The target was a regulator of ribonuclease activity B domain-containing protein from Photobacterium.

Target sequence: MKFPHDSDGEVLNRLYQDGFEFSLPTTIEFMVDFNSWPPPDKAIYALQSEFGALEFYQPEDDCLGYVLFTISDILSYELVINTQAKASDLAQEFDGVCEAWGVFIDPYTLN

Starting nanobody, numbered sequentially like the target: EVQLVESGGGLVQAGGSLRLSCVASGISRRIIYVAWYRQPPGNERDWVATIRHRRIEYADSVKGRFTVSRDNAKNTLYLQMNSLEPEDTATYYCWDPYILIWGQGTLVTVSS

All structures and binding effects described here were computed, not measured.

The first round tested R29E/R30Y/R54G/L100M. In the starting binder, Arg29 rested on target Ala100, Arg30 and Arg54 formed salt bridges with target Asp33 and Glu60, and Leu100 lay against target Val11, Arg14 and Leu15. The variant was predicted to bind worse and had no reliable pose. Stripping positive charge from a binder facing acidic residues may have contributed.

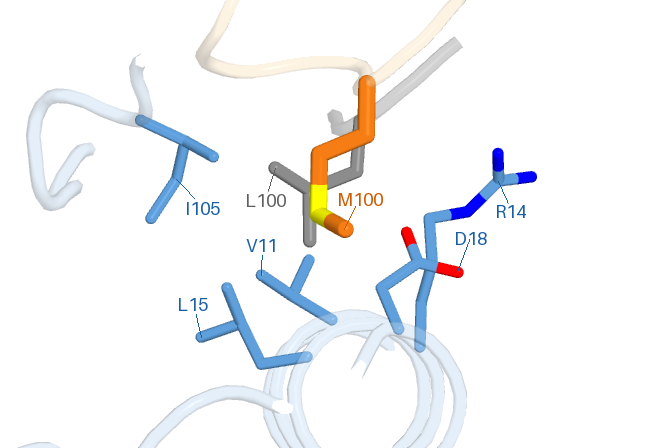
L100M near target Val11, Arg14 and Leu15, with the old side chain gray, the new one orange and target residues blue. In every panel, a dashed line is a polar contact in that particular model; the text follows the consensus of the predictions, so the two can differ.

Round two made I32L/Y33T/Y98L. Binder Ile32 touched target Met31 and Tyr66, binder Tyr33 grazed target Glu29 and Phe104, and binder Tyr98 covered target Met31, Trp101 and Gly102. Predicted affinity fell. The complex was too uncertain to read, but smaller side chains may have covered the target's strands less well than the tyrosines.

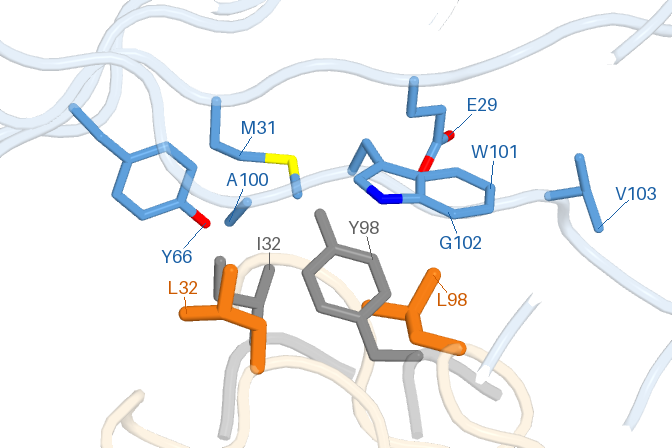
Y98L and I32L near target Met31, Tyr66 and Trp101.

Next came R30I/Y98F/I99V/L100N, which altered the binder's bridge to target Asp33 and a stretch of CDR3, including Ile99, whose backbone hydrogen-bonded to target Arg14. The modelled interaction got weaker. No dependable structure emerged to show which swap mattered.

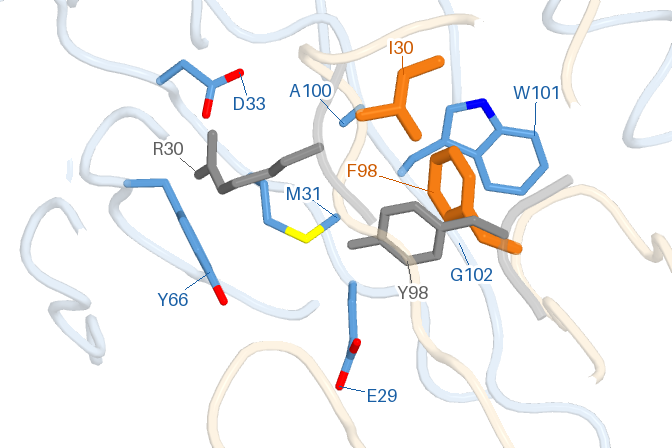
Y98F and R30I, overlaid on the earlier pose, near target Glu29, Met31 and Asp33.

Round four tried Y33R/R52S/R55A/L100F. Binder Arg52 and Arg55 had paired with target Glu29 and Glu55, while the other positions touched target Phe104 and the Arg14 helix. The set was expected to hurt. Its placement was unresolved, though giving up those charge pairs was a plausible cost.

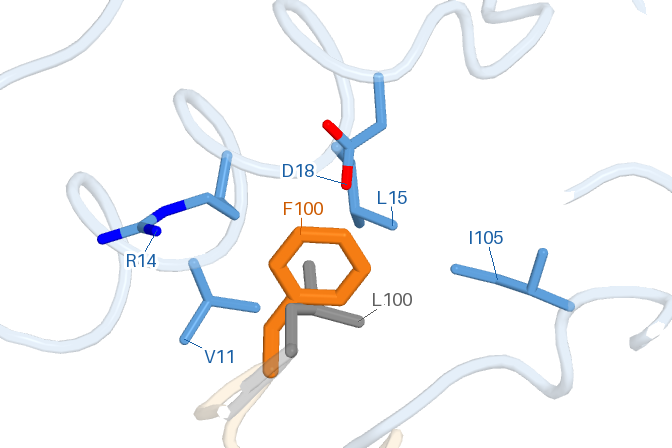
L100F near target Val11, Arg14, Leu15 and Asp18.

In round five, R52F/R54K/P97F/L100E replaced the binder's arginines at target Glu29 and Glu60, its proline against target Phe104 and its leucine on the helix. This combination was predicted to be damaging, and the model could not place it with confidence. A glutamate near target Asp18 might have been repelled.

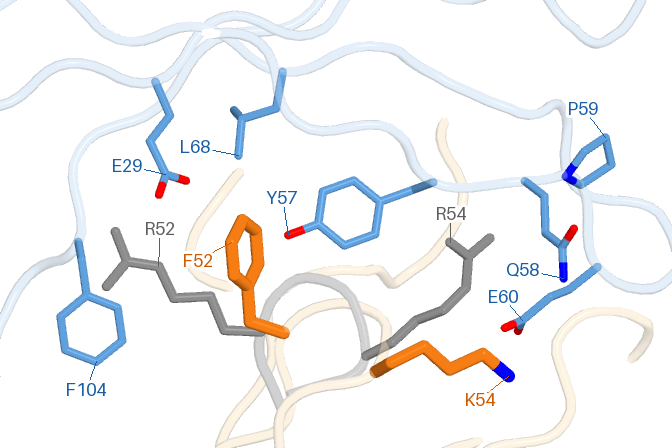
R54K and R52F, overlaid on the earlier pose, near target Glu29, Glu60 and Phe104.

Round six made I99Q/L100H, where the binder had met the target's helix through a backbone hydrogen bond to Arg14 and nonpolar contact with Val11, Arg14 and Leu15. Predicted affinity rose sharply, and this design replaced the start as the reference. Binder Gln99 kept the backbone bond and added a side-chain hydrogen bond to target Arg14. Binder His100 left target Val11, lay along Arg14, Leu15 and Asp18, and hydrogen-bonded to Asp18. The partly charged helix face apparently suited polar partners, although the swaps were not tested separately.

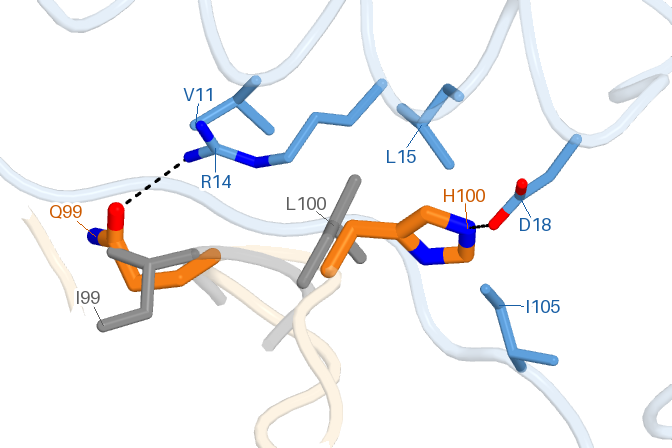
L100H and I99Q near target Arg14, Leu15 and Asp18.

With Gln99 and His100 carried forward, round seven tested R30Y/R52F/R54F/I101P. The binder's arginines had paired with target Asp33, Glu29 and Glu60, and its Ile101 leaned on target Arg14. The variant was predicted to bind much worse, with no trustworthy pose. Aromatic rings could not have replaced the salt bridges, and proline may have distorted CDR3.

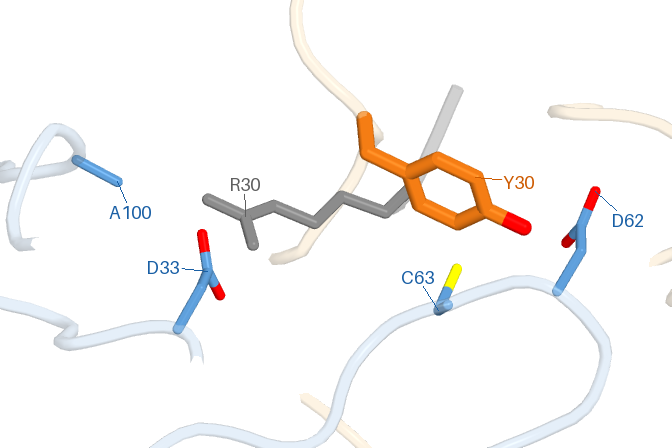
R30Y, overlaid on the earlier pose, near target Asp33 and Cys63.

Round eight brought Y33F/Y98R/H100W. In the reference, binder Tyr33 touched target Phe104, binder Tyr98 hydrogen-bonded to target Glu29 while covering Met31 and Gly102, and binder His100 bonded to target Asp18. The modelled interaction became far weaker. The geometry was uncertain, but either the Glu29 or the Asp18 hydrogen bond could have been a casualty.

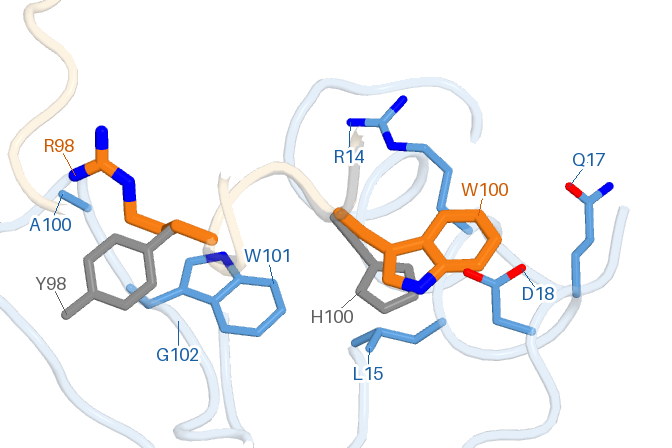
H100W and Y98R, overlaid on the earlier pose, near target Arg14, Asp18 and Trp101.

R30K/Y98R/I101Y followed, changing the binder residues that met target Asp33, Met31 and Arg14, respectively. Predicted affinity dropped steeply, and no credible complex formed in the model. Sharing Y98R with the previous round suggested, without proving it, that a charged chain was a poor substitute for a ring over target Met31.

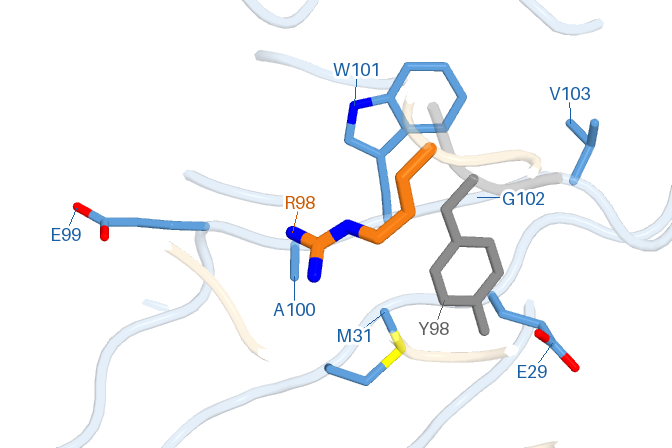
Y98R, overlaid on the earlier pose, near target Glu29, Met31 and Gly102.

Round ten combined R30T/R52V/H53I/R54F. Alongside the salt-bridging arginines, this replaced binder His53, which nestled among target Met31, Tyr57, Tyr66 and Leu68 and hydrogen-bonded to Glu29 and Tyr66. The swaps were expected to hurt badly. The pose was indeterminate, but a largely nonpolar CDR2 tip would probably have left polar target groups without partners.

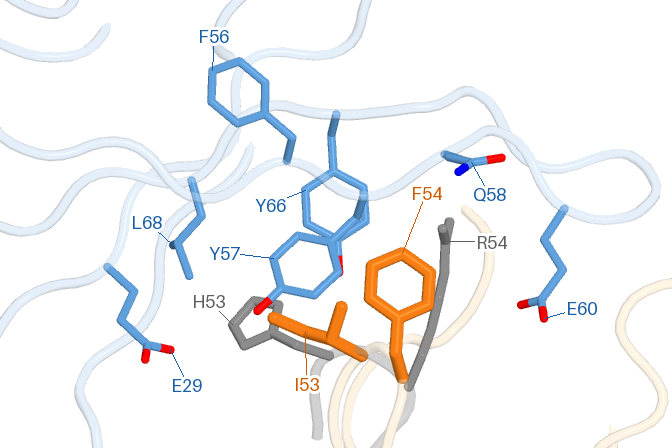
H53I and R54F, overlaid on the earlier pose, near target Glu29, Tyr57, Glu60 and Tyr66.

Round eleven made R52K/Q99G. Binder Arg52 had bridged to target Glu29 and touched Phe104, and binder Gln99 held target Arg14 through both backbone and side chain. The design was predicted to bind worse. The lysine preserved the arginine's contacts, whereas the glycine kept only the backbone bond, and binder Arg54 slipped off target Tyr57. Losing the glutamine's hydrogen bond seemed a likely cause, though added loop flexibility or the lysine could also have mattered.

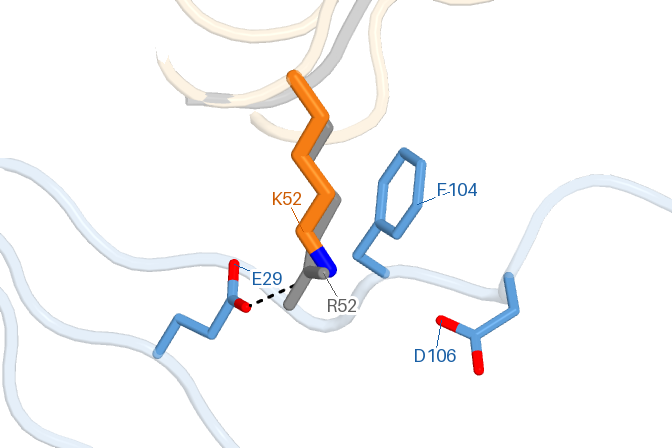
R52K near target Glu29, Phe104 and Asp106.

In round twelve, R30K/Y33I/T50I/Y98G changed the binder's partner for target Asp33, its tyrosines on target Phe104 and Met31, and Thr50, which had no lasting contact. The modelled interaction weakened greatly. No firm pose was available, but removing the rings may have hollowed out the interface.

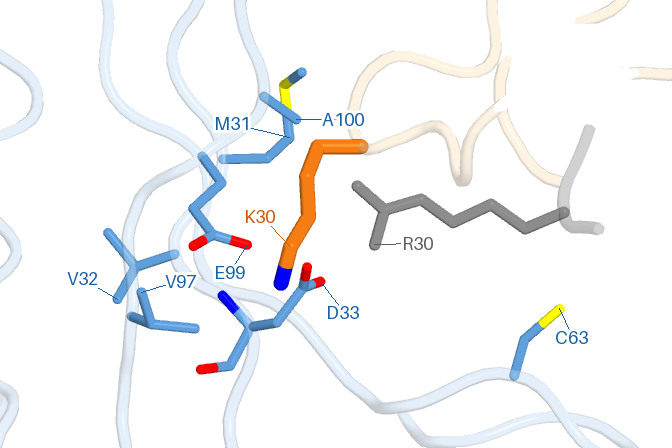
R30K, overlaid on the earlier pose, near target Asp33, Cys63 and Glu99.

Round thirteen tested R30E/Y33N/R52P/Q99T, at binder positions that had engaged target Asp33, Phe104, Glu29 and Arg14, respectively. These swaps were predicted to be highly damaging and left the binding mode undefined. An acid facing target Asp33 and a proline in CDR2 were both reasonable suspects.

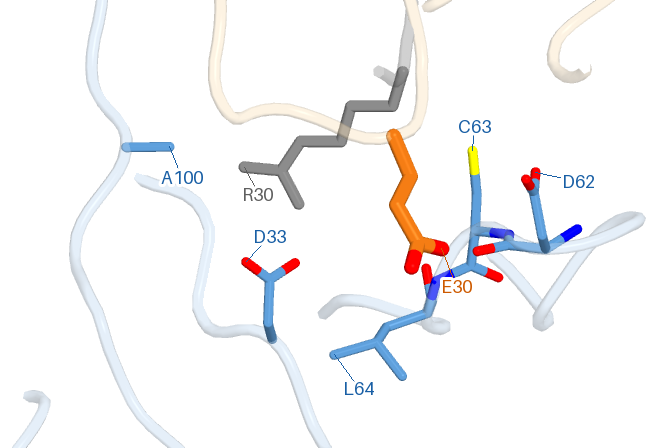
R30E, overlaid on the earlier pose, near target Asp33, Asp62 and Cys63.

Round fourteen made R30G/I32F/R54E. Binder Arg30 had paired with target Asp33, binder Ile32 now only brushed target Tyr66, and binder Arg54 touched target Tyr57 while bonding to Glu60 and the Gln58 backbone. Predicted affinity rose, making this the reference. Binder Phe32 spread across target Met31, Cys63 and Tyr66. Gly30 scarcely reached the target, but the binder's neighbouring Arg29 took over the bridge to Asp33. Binder Glu54 kept only the contact with target Tyr57, and binder Arg70 also lost its bridge to target Glu60. Fuller aromatic packing may have outweighed these losses, which showed that some salt bridges were dispensable in the model.

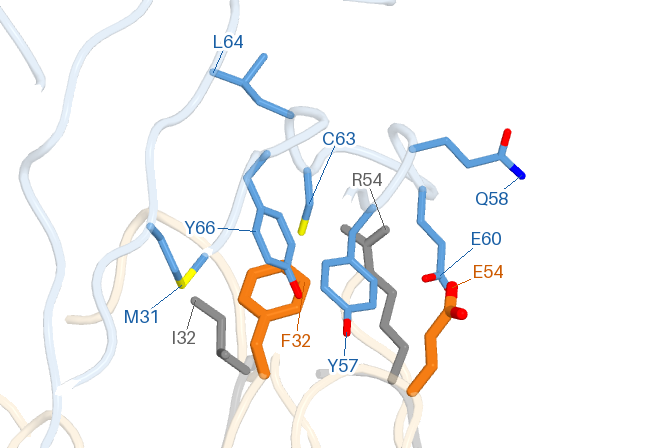
R54E and I32F near target Met31, Tyr57, Glu60 and Tyr66.

On that background, round fifteen tried E54T/E57Y. Binder Glu54 lay on target Tyr57, and binder Glu57 had no persistent partner. The pair was predicted to bind worse. The threonine stayed on target Tyr57, the new tyrosine reached target Pro107 and Tyr108, and binder Arg70 regained target Glu60. However, binder His53 stopped packing against target Glu29, and binder Trp95 and Trp102 lost target Leu110. Those losses may have offset the gains, but the contacts gave no clear explanation.

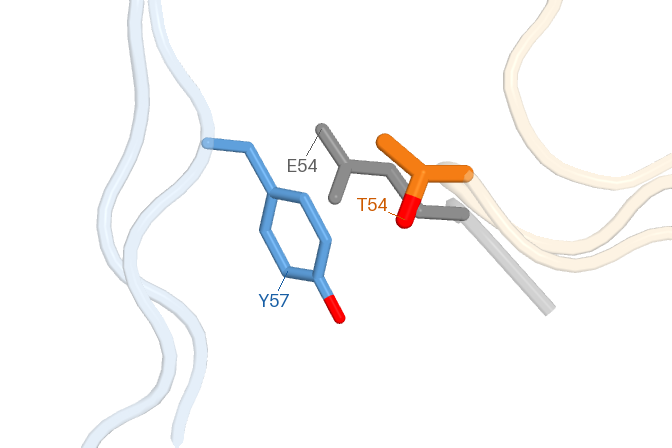
E54T beside target Tyr57.

Round sixteen, still with Glu54 in the binder, made G30R/I31L/E57Y/P97A. Binder Gly30 and Pro97 only skimmed target Cys63 and Val103, while binder Ile31 and Glu57 made no regular contact. The set was predicted to be advantageous and became the reference. The restored Arg30 bridged to target Asp33, lay along Cys63, Leu64 and Tyr66, and hydrogen-bonded to the Leu64 backbone. Binder Tyr57 settled on target Pro107, while Leu31 and Ala97 stayed clear of the target, and binder His53 lost its hydrogen bond to target Glu29. The arginine offered the likeliest explanation, though it was not isolated. E57Y had now appeared in both a gain and a loss, so its own value remained unclear.

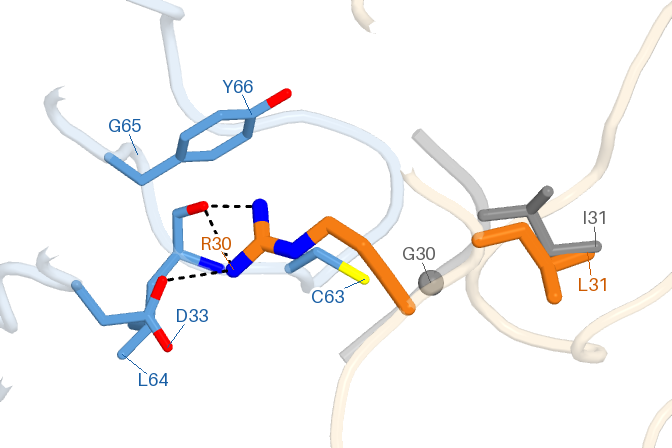
G30R and I31L near target Asp33, Cys63, Leu64 and Tyr66.

That design was the best overall. It carried I31L/I32F/R54E/E57Y/P97A/I99Q/L100H, had a confidently modelled interface, and was predicted to bind far better than the start.

Final sequence: EVQLVESGGGLVQAGGSLRLSCVASGISRRLFYVAWYRQPPGNERDWVATIRHERIYYADSVKGRFTVSRDNAKNTLYLQMNSLEPEDTATYYCWDAYQHIWGQGTLVTVSS

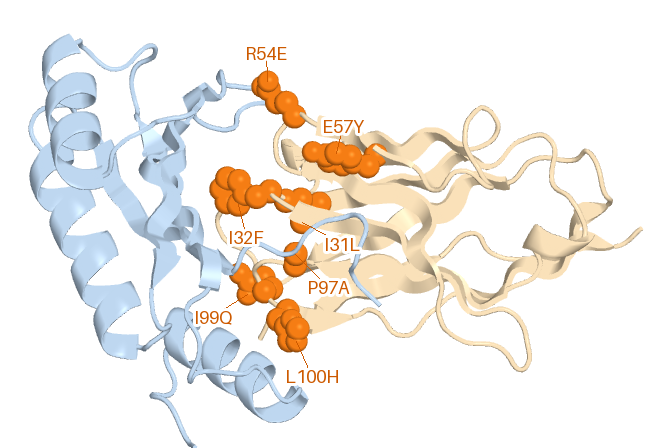
The final complex, with the target pale blue, the binder pale orange and side chains that differ from the start as orange spheres.

For this target, the predictions favored polar side chains against the helix, with binder Gln99 and His100 hydrogen-bonding to target Arg14 and Asp18. They favored rings over the strands, where binder Phe32, His53 and Tyr98 surrounded target Met31 and reached Tyr66 or Trp101. Binder Tyr33, Tyr37, Trp47, Tyr57 and Trp95 supplied further aromatic cover for the target's loop from Ile105 to Leu110. Positive charge suited particular acidic sites, with binder Arg29 and Arg30 at target Asp33, Arg52 at target Glu29 and Arg55 at target Glu55. Binder position 54 did not need it, since glutamate was accommodated despite lying near target Glu60.

The predictions disfavored designs that replaced binder Tyr33 or Tyr98, shortened Gln99, or removed several interface arginines together. Because every swap came in company, these were warnings about combinations more than verdicts on single residues.